# Designing a nanobody against a DUF503 protein

The surface this nanobody covers on its target, a bacterial DUF503 domain-containing protein, is a stretch of strands and neighbouring loops. A phenylalanine and several valines lie exposed there, among acidic and basic side chains. All structures and binding effects here are computed estimates that experiments would have to confirm.

Target sequence: MIIGLRTVELFIPHAQSLKEKRQVLRRIKDRVKSKLNVSYSEIDHQDKWQRSCLGFVTIANRRVDIDRRLDSIIRIIEADDRVVVVEMEQEYL

Starting nanobody: QVQLVESGGGLVQPGRSLRLSCAASGYSSSIFEMAWYRQAPGKQRELVASIFRLGTTYYADSVKGRFTISRDNGKNTVYLQMNSLKPEDTAVYYCNVEFGDYWGQGTQVTVSS

A model of the two together, with the target as the first chain:
Amino acid sequence: MIIGLRTVELFIPHAQSLKEKRQVLRRIKDRVKSKLNVSYSEIDHQDKWQRSCLGFVTIANRRVDIDRRLDSIIRIIEADDRVVVVEMEQEYL
Amino acid sequence: QVQLVESGGGLVQPGRSLRLSCAASGYSSSIFEMAWYRQAPGKQRELVASIFRLGTTYYADSVKGRFTISRDNGKNTVYLQMNSLKPEDTAVYYCNVEFGDYWGQGTQVTVSS
């Protein structure tokens, strides 16, 4: 049993309020949850309009299954034209 | 304390180039994000370009292909190379770090014949 954690630092260039940022993040959340079985939260920068750090966790028996699932999340995020992925990290627990 | 000092502004003819610099002092750690904003008279301040510590860049559509943002590792200095300048690029240009945590005083860029 392996737990995978992916953290993703996002830039949201056009957000002019926390409300606008939350709308962008909700769109990402809904897309990820509709396609993948992962838990998700904004884990930092809740008070910034143009910055967010998202955390994703999932559980599997093999690292390759963790990697495939978490990479699918990144592809979903990168397909959104309202955000830019600027850093990410991955950790196994 | 953190201070940002811009330089390189001036008056130039359309089609010419300018290079802006902004040195950040008083910052003890790697700066995550450095950016240039601009504000023309009667307009809202707008993002021109951003650069992140690992090299990712972002440009406003109005400057893509003409402006280049870069940073010097170790000097905490950000640059904006502005080529093919147009009258609509006339503005006060502001250096900014960490998504607005610290701002420079601004440098005037005027593009006019």
């Amino acid at each position: 049993m392996i737990i995978g954690l992916r953290t993703v630092e996002l830039f949201i260039p056009h957000a002019q309020s926390l409300k606008e940022k939350r709308q962008v993040l909700r769109r990402i959340k809904d897309r990820v949850k509709s396609k993948l079985n992962v838990s998700y939260s904004e884990i930092d920068h809740q008070d910034k309009w143009q910055r967010s750090c998202l955390g994703f966790v999932t559980i599997a028996n093999r690292r390759v299954d963790i990697d495939r699932r978490l990479d699918s999340i990144i592809r979903i995020i990168e397909a959104d034209d309202r955000v830019v992925v600027v850093e990410m990290e991955q950790e196994y627990l | 304390q953190v201070q940002l000092v811009e330089s390189g502004g001036g008056l130039v003819q359309p089609g010419r180039s300018l290079r802006l610099s902004c040195a950040a002092s008083g910052y003890s750690s790697s700066i995550f994000e450095m950016a240039w904003y601009r504000q023309a008279p009667g307009k809202q301040r707008e993002l021109v370009a951003s650069i992140f510590r690992l090299g990712t860049t972002y440009y406003a559509d109005s400057v893509k292909g003409r402006f280049t943002i870069s940073r010097d590792n170790g000097k905490n200095t950000v640059y904006l190379q502005m080529n093919s300048l147009k009258p609509e690029d006339t503005a006060v240009y502001y250096c900014n770090v960490e998504f607005g945590d610290y701002w420079g005083q601004g440098t005037q860029v005027t593009v006019s014949s």

Residues are numbered sequentially along each chain, with no antibody numbering scheme. Mutations are always in the binder, and each variant is built on the best design so far.

## The CDR2 and CDR3 contacts

The first variant is F52->V/R53->S/T56->R/D101->Y. In CDR2, F52 rests on target F11 and V86, R53 forms a salt bridge with target E87, and T56 touches target V86. In CDR3, D101 pairs with target K48. Is this an improvement or a regression?

Prediction: A large regression, so the starting design stays. No reliable pose emerges. Shrinking a ring, removing a salt bridge and placing a charge beside a valine could each contribute.

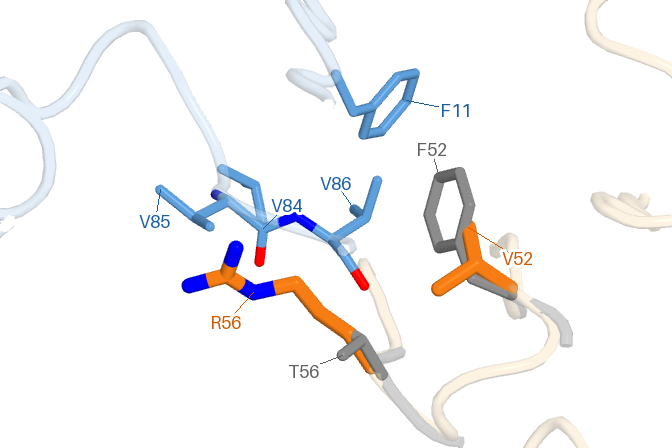
T56->R and F52->V overlaid on the earlier pose near target F11 and V86, with old side chains gray, new ones orange and target residues blue. Dashes in these pictures mark polar contacts in a single prediction; the text counts only contacts that most of the models share.

Binder F99, in CDR3, lies against target F11, Q50 and R51. Should F99->L be considered a gain-of-binding variant?

Prediction: Yes, it gains binding and is carried forward. Leucine keeps the contacts with target F11 and R51 and gives up Q50. A smaller, branched hydrophobic side chain may fit between them more comfortably than a ring.

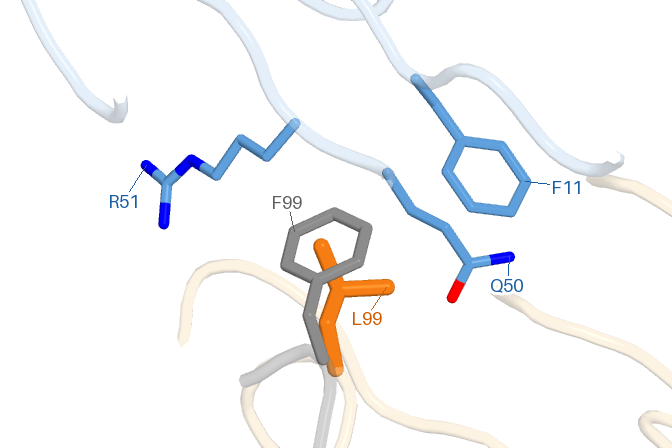
F99->L beside target F11, Q50 and R51.

In CDR2, L54 leans on target E87. How does L54->R stack up against the best design so far?

Prediction: Roughly level, so leucine stays. Arginine keeps that contact and adds a salt bridge with target E89. Exposed charges give up water to pair, which may cancel the benefit.

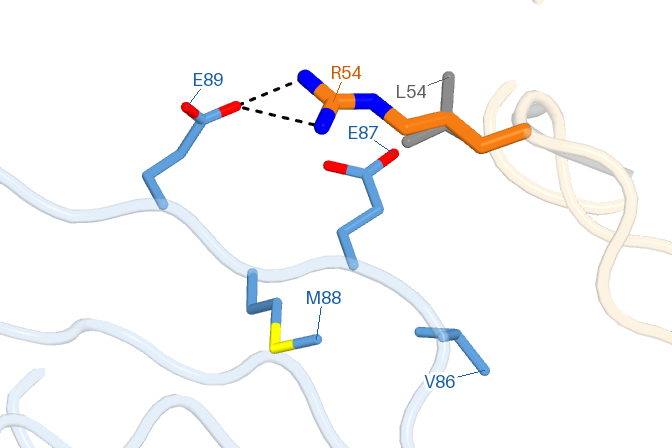
L54->R near target V86, E87 and E89.

T56->V/D101->K changes the threonine touching target V86 and the aspartate paired with target K48. Should it be avoided?

Prediction: No, it boosts binding, and both mutations are kept. V56 still touches target V86, while K101 finds no lasting partner. Trading a hydroxyl for a methyl plausibly suits the neighbouring valine, though neither mutation is tested alone.

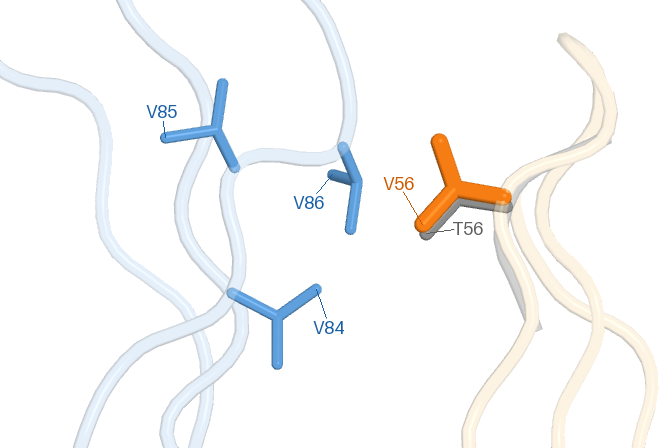
T56->V beside target V84, V85 and V86.

## Around target F11, V86 and E87

R53->M/Y58->F alters two CDR2 residues. R53 pairs with target E87, while Y58 lies on target F11 and P13 and hydrogen-bonds to H14. Does binding improve or regress?

Prediction: It regresses sharply, and the variant is dropped. The complex cannot be modelled with confidence. Both mutations keep hydrophobic bulk while removing a polar group, suggesting that the charge, the hydroxyl or both matter.

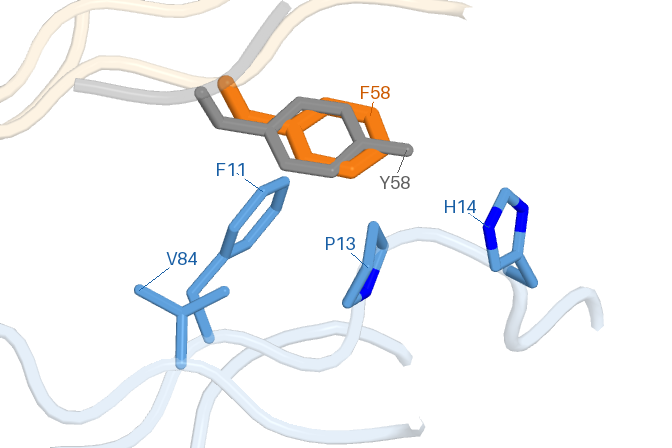
Y58->F near target F11, P13 and H14.

Binder F32, in CDR1, touches target R51, V86 and E87, and R53 bridges to that same glutamate. Does F32->E/R53->N gain binding?

Prediction: No, it loses a great deal and is set aside. There is no dependable pose to inspect. Removing a positive charge and adding a negative one near target E87 is probably unfavorable, as may be losing the ring over V86.

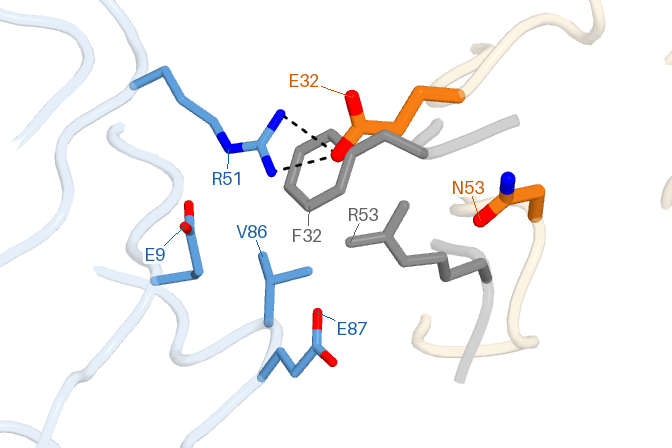
F32->E and R53->N near target E9, R51, V86 and E87.

Next is F32->L/F52->Y/L54->D/L99->Y. F32 covers target R51, V86 and E87; F52 covers target F11 and V86; L54 meets target E87; and L99 meets target F11 and R51. Where does this variant stand?

Prediction: Far behind the best design so far, which stays. Its placement is uncertain. Aspartate may repel target E87, and tyrosine restores a ring at 99, where leucine outperformed phenylalanine, but the four effects cannot be separated.

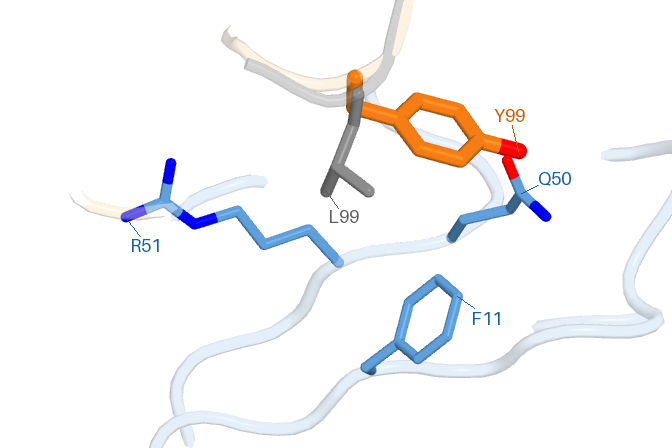
L99->Y overlaid on the earlier pose beside target F11, Q50 and R51.

F32->W/F52->Y enlarges the two binder rings that share target V86, with F32 also reaching target R51 and E87, and F52 reaching target F11. Should this pair be avoided?

Prediction: Yes, binding drops steeply. No convincing pose is found, even though both positions remain aromatic. There may be too little room for the larger ring, or no partner for the added hydroxyl.

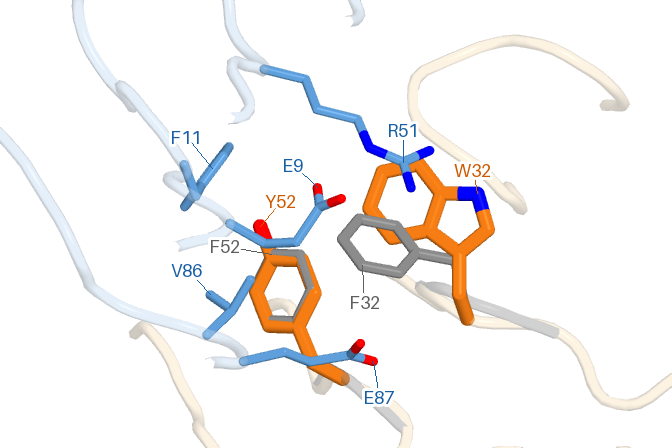
F32->W and F52->Y overlaid on the earlier pose near target F11, R51, V86 and E87.

In S28->T/S29->G/L54->N/K101->D, the two CDR1 serines and K101 have no regular target contact, while L54 touches target E87. Is the variant an improvement or a regression?

Prediction: A large regression, and it is discarded. Yet N54 hydrogen-bonds to the backbone of target V86, and D101 regains its salt bridge with target K48. Losing leucine's packing may cost something, but the contacts do not explain so large a fall.

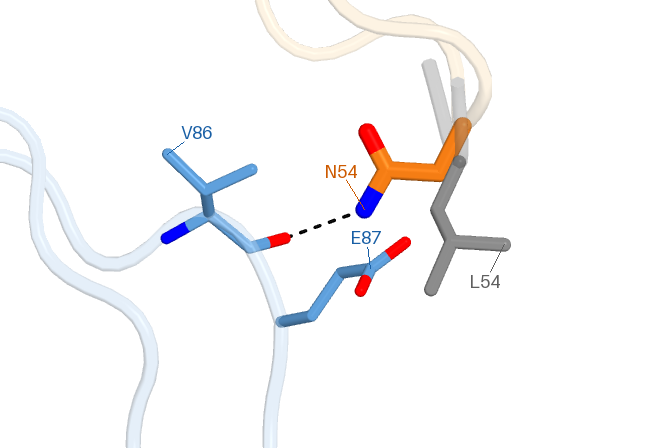
L54->N beside target V86 and E87.

## CDR2 and the loop at target P13 and H14

Binder Y58 lays its ring on target F11 and P13 and hydrogen-bonds to H14. Is Y58->Q a gain-of-binding variant?

Prediction: No, it loses heavily, so tyrosine stays. No trustworthy pose remains, and this time a single mutation is responsible. Glutamine can hydrogen-bond, but probably cannot match tyrosine's combination of a broad flat face and a hydroxyl at its tip.

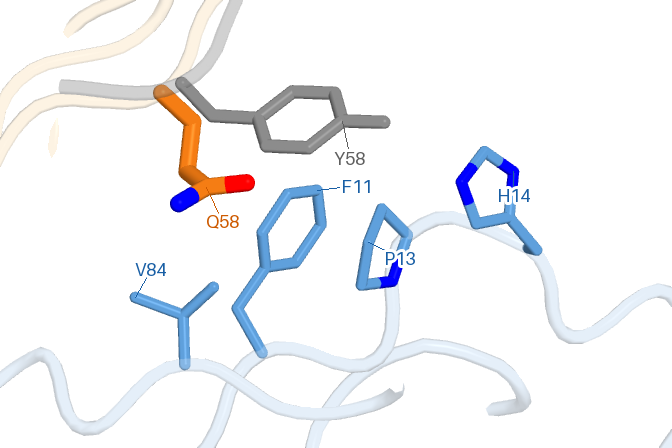
Y58->Q near target F11, P13 and H14.

Now consider F32->Y/S50->N/L54->R/Y58->K. F32 contacts target R51, V86 and E87, S50 just grazes target F11, L54 touches target E87, and Y58 spans target F11, P13 and H14. How does it compare with the best design so far?

Prediction: Far behind, and nothing is kept. The pose is unresolved. Since L54->R was neutral alone, suspicion falls on the other mutations, especially the loss of Y58.

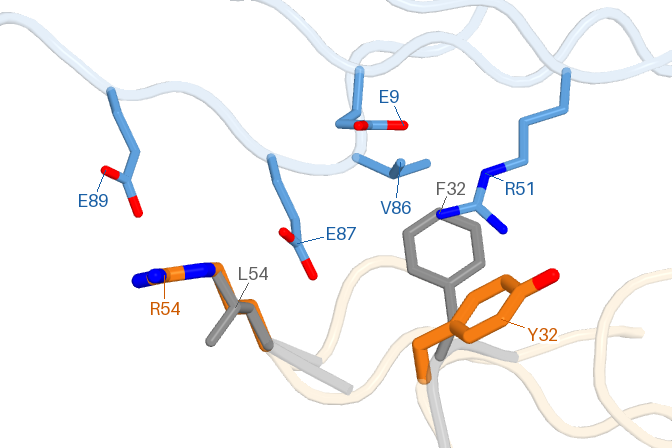
F32->Y and L54->R overlaid on the earlier pose near target R51, V86, E87 and E89.

F52->K/R53->K/L54->N/Y58->K reworks CDR2, where F52 covers target F11 and V86, R53 and L54 meet target E87, and Y58 reaches target F11, P13 and H14. Is this one to avoid?

Prediction: Yes, binding falls a long way. The nanobody cannot be placed reliably. Two lysines replace rings that covered target F11, and charged groups are likely poor partners for that hydrophobic surface.

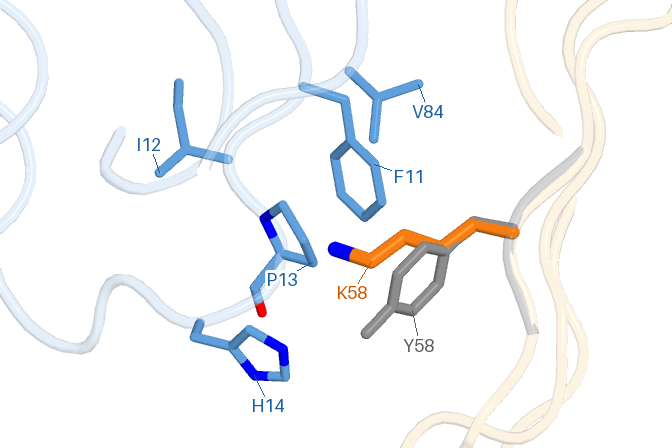
Y58->K overlaid on the earlier pose near target F11, P13 and H14.

F52->D/R53->K replaces the ring on target F11 and V86 and the arginine paired with target E87. Is binding better or worse?

Prediction: Much worse, so the best design so far stands. No clear pose results. Lysine preserves the positive charge, making aspartate on a hydrophobic patch the likelier cause, although lysine may also be an imperfect substitute for arginine.

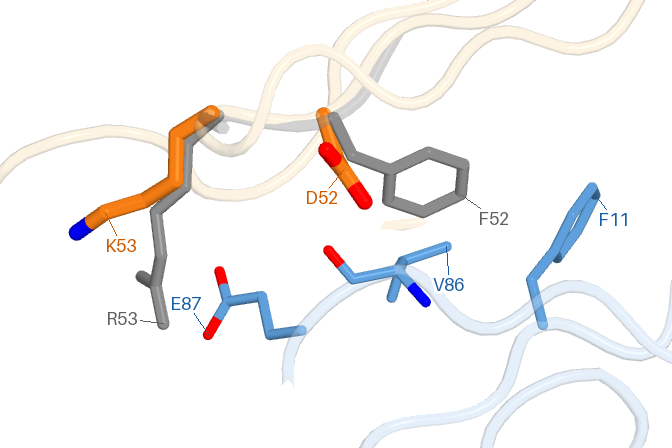
F52->D and R53->K overlaid on the earlier pose near target F11, V86 and E87.

## The acidic edge and the valine strand

In S29->G/E33->A/L54->R/K101->D, only L54 has a consistent contact beforehand, with target E87. Should this be considered a gain-of-binding variant?

Prediction: Yes, it gains binding, and all four mutations are carried forward. R54 lies along target E87 and bridges to E89, D101 only brushes target K48, and G29 and A33 have no lasting target partner.

L54->R was neutral alone, and S29->G/K101->D also appeared in a variant predicted to be far worse. Removing the charge of binder E33 might help near the target's glutamates, or the mutations may work together, but no variant isolates the cause.

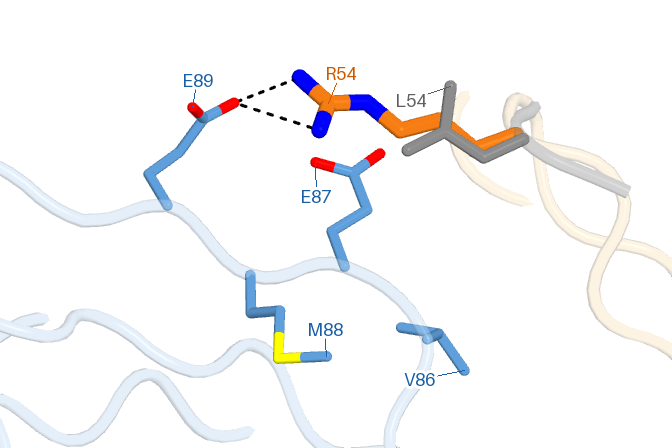
L54->R alongside target V86, E87 and E89.

Binder V56 sits against target V86. How does V56->L measure up?

Prediction: It falls behind, so valine stays. Leucine still touches target V86, and new contacts appear: binder Y37 hydrogen-bonds to target Q50, Y58 meets target V84, and E98 pairs with target R51. However, binder R53 loses its packing against target E87. The longer side chain may nudge the interface into a poorer fit despite those additions.

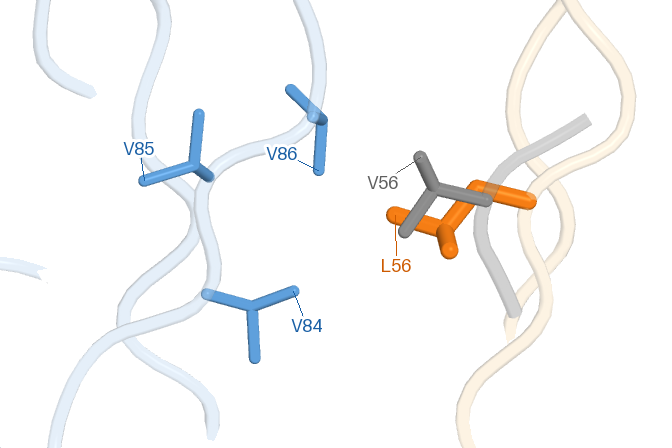
V56->L beside target V84, V85 and V86.

V56->I/Y58->D changes the valine on target V86 and the tyrosine spanning target F11, P13 and H14. Should it be avoided?

Prediction: Yes, binding drops sharply. I56 keeps its contact with target V86, but D58 touches only target F11, losing both P13 and the hydrogen bond to H14. That fits the other replacements of Y58, though isoleucine's extra bulk may contribute.

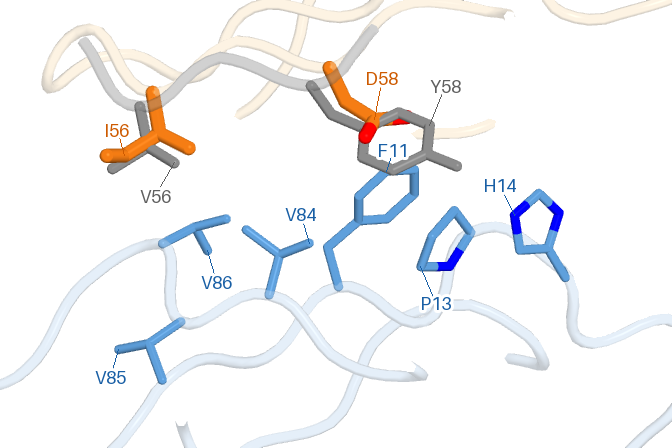
Y58->D and V56->I near target F11, P13, H14 and V86.

## What this target wants from a binder

The best design overall carries S29->G/E33->A/L54->R/T56->V/F99->L, with position 101 back at its original aspartate. It is predicted to bind far better than the start, with moderate confidence in the modelled interface.

Final nanobody: QVQLVESGGGLVQPGRSLRLSCAASGYSGSIFAMAWYRQAPGKQRELVASIFRRGVTYYADSVKGRFTISRDNGKNTVYLQMNSLKPEDTAVYYCNVELGDYWGQGTQVTVSS

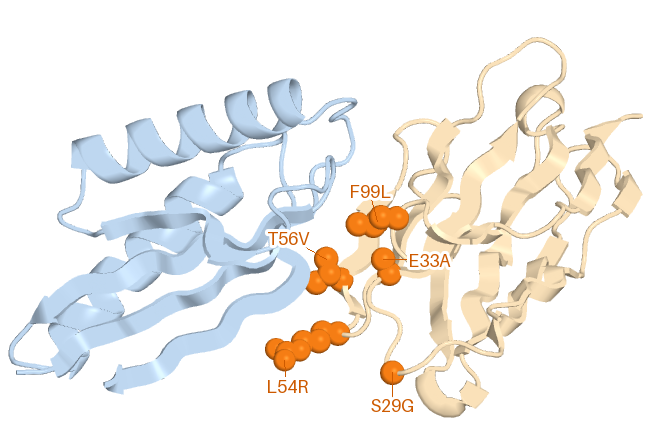
The whole final complex, with the target pale blue, the binder pale orange and side chains that differ from the start as orange spheres.

The predictions favor close hydrophobic cover of two target residues. Target F11 is met by binder L47, F52, Y58 and L99, and target V86 by binder F32, F52 and V56. The clearest single-position preferences are leucine over phenylalanine at 99, valine over leucine at 56, and tyrosine over glutamine at 58, where it also reaches target P13 and H14.

Along the acidic edge, the favored design pairs binder R53 with target E87, despite the like charge of nearby target R51. Binder R54 pairs with target E89, though leucine does about as well in the direct comparison. Every variant that changes binder F32, F52 or R53 is predicted to be far worse, so keeping them is prudent, although none is changed alone.

The predictions argue against replacing Y58, putting charges on the hydrophobic patch, or enlarging the side chains that cover target V86. An added salt bridge or hydrogen bond is not, by itself, enough to expect stronger binding.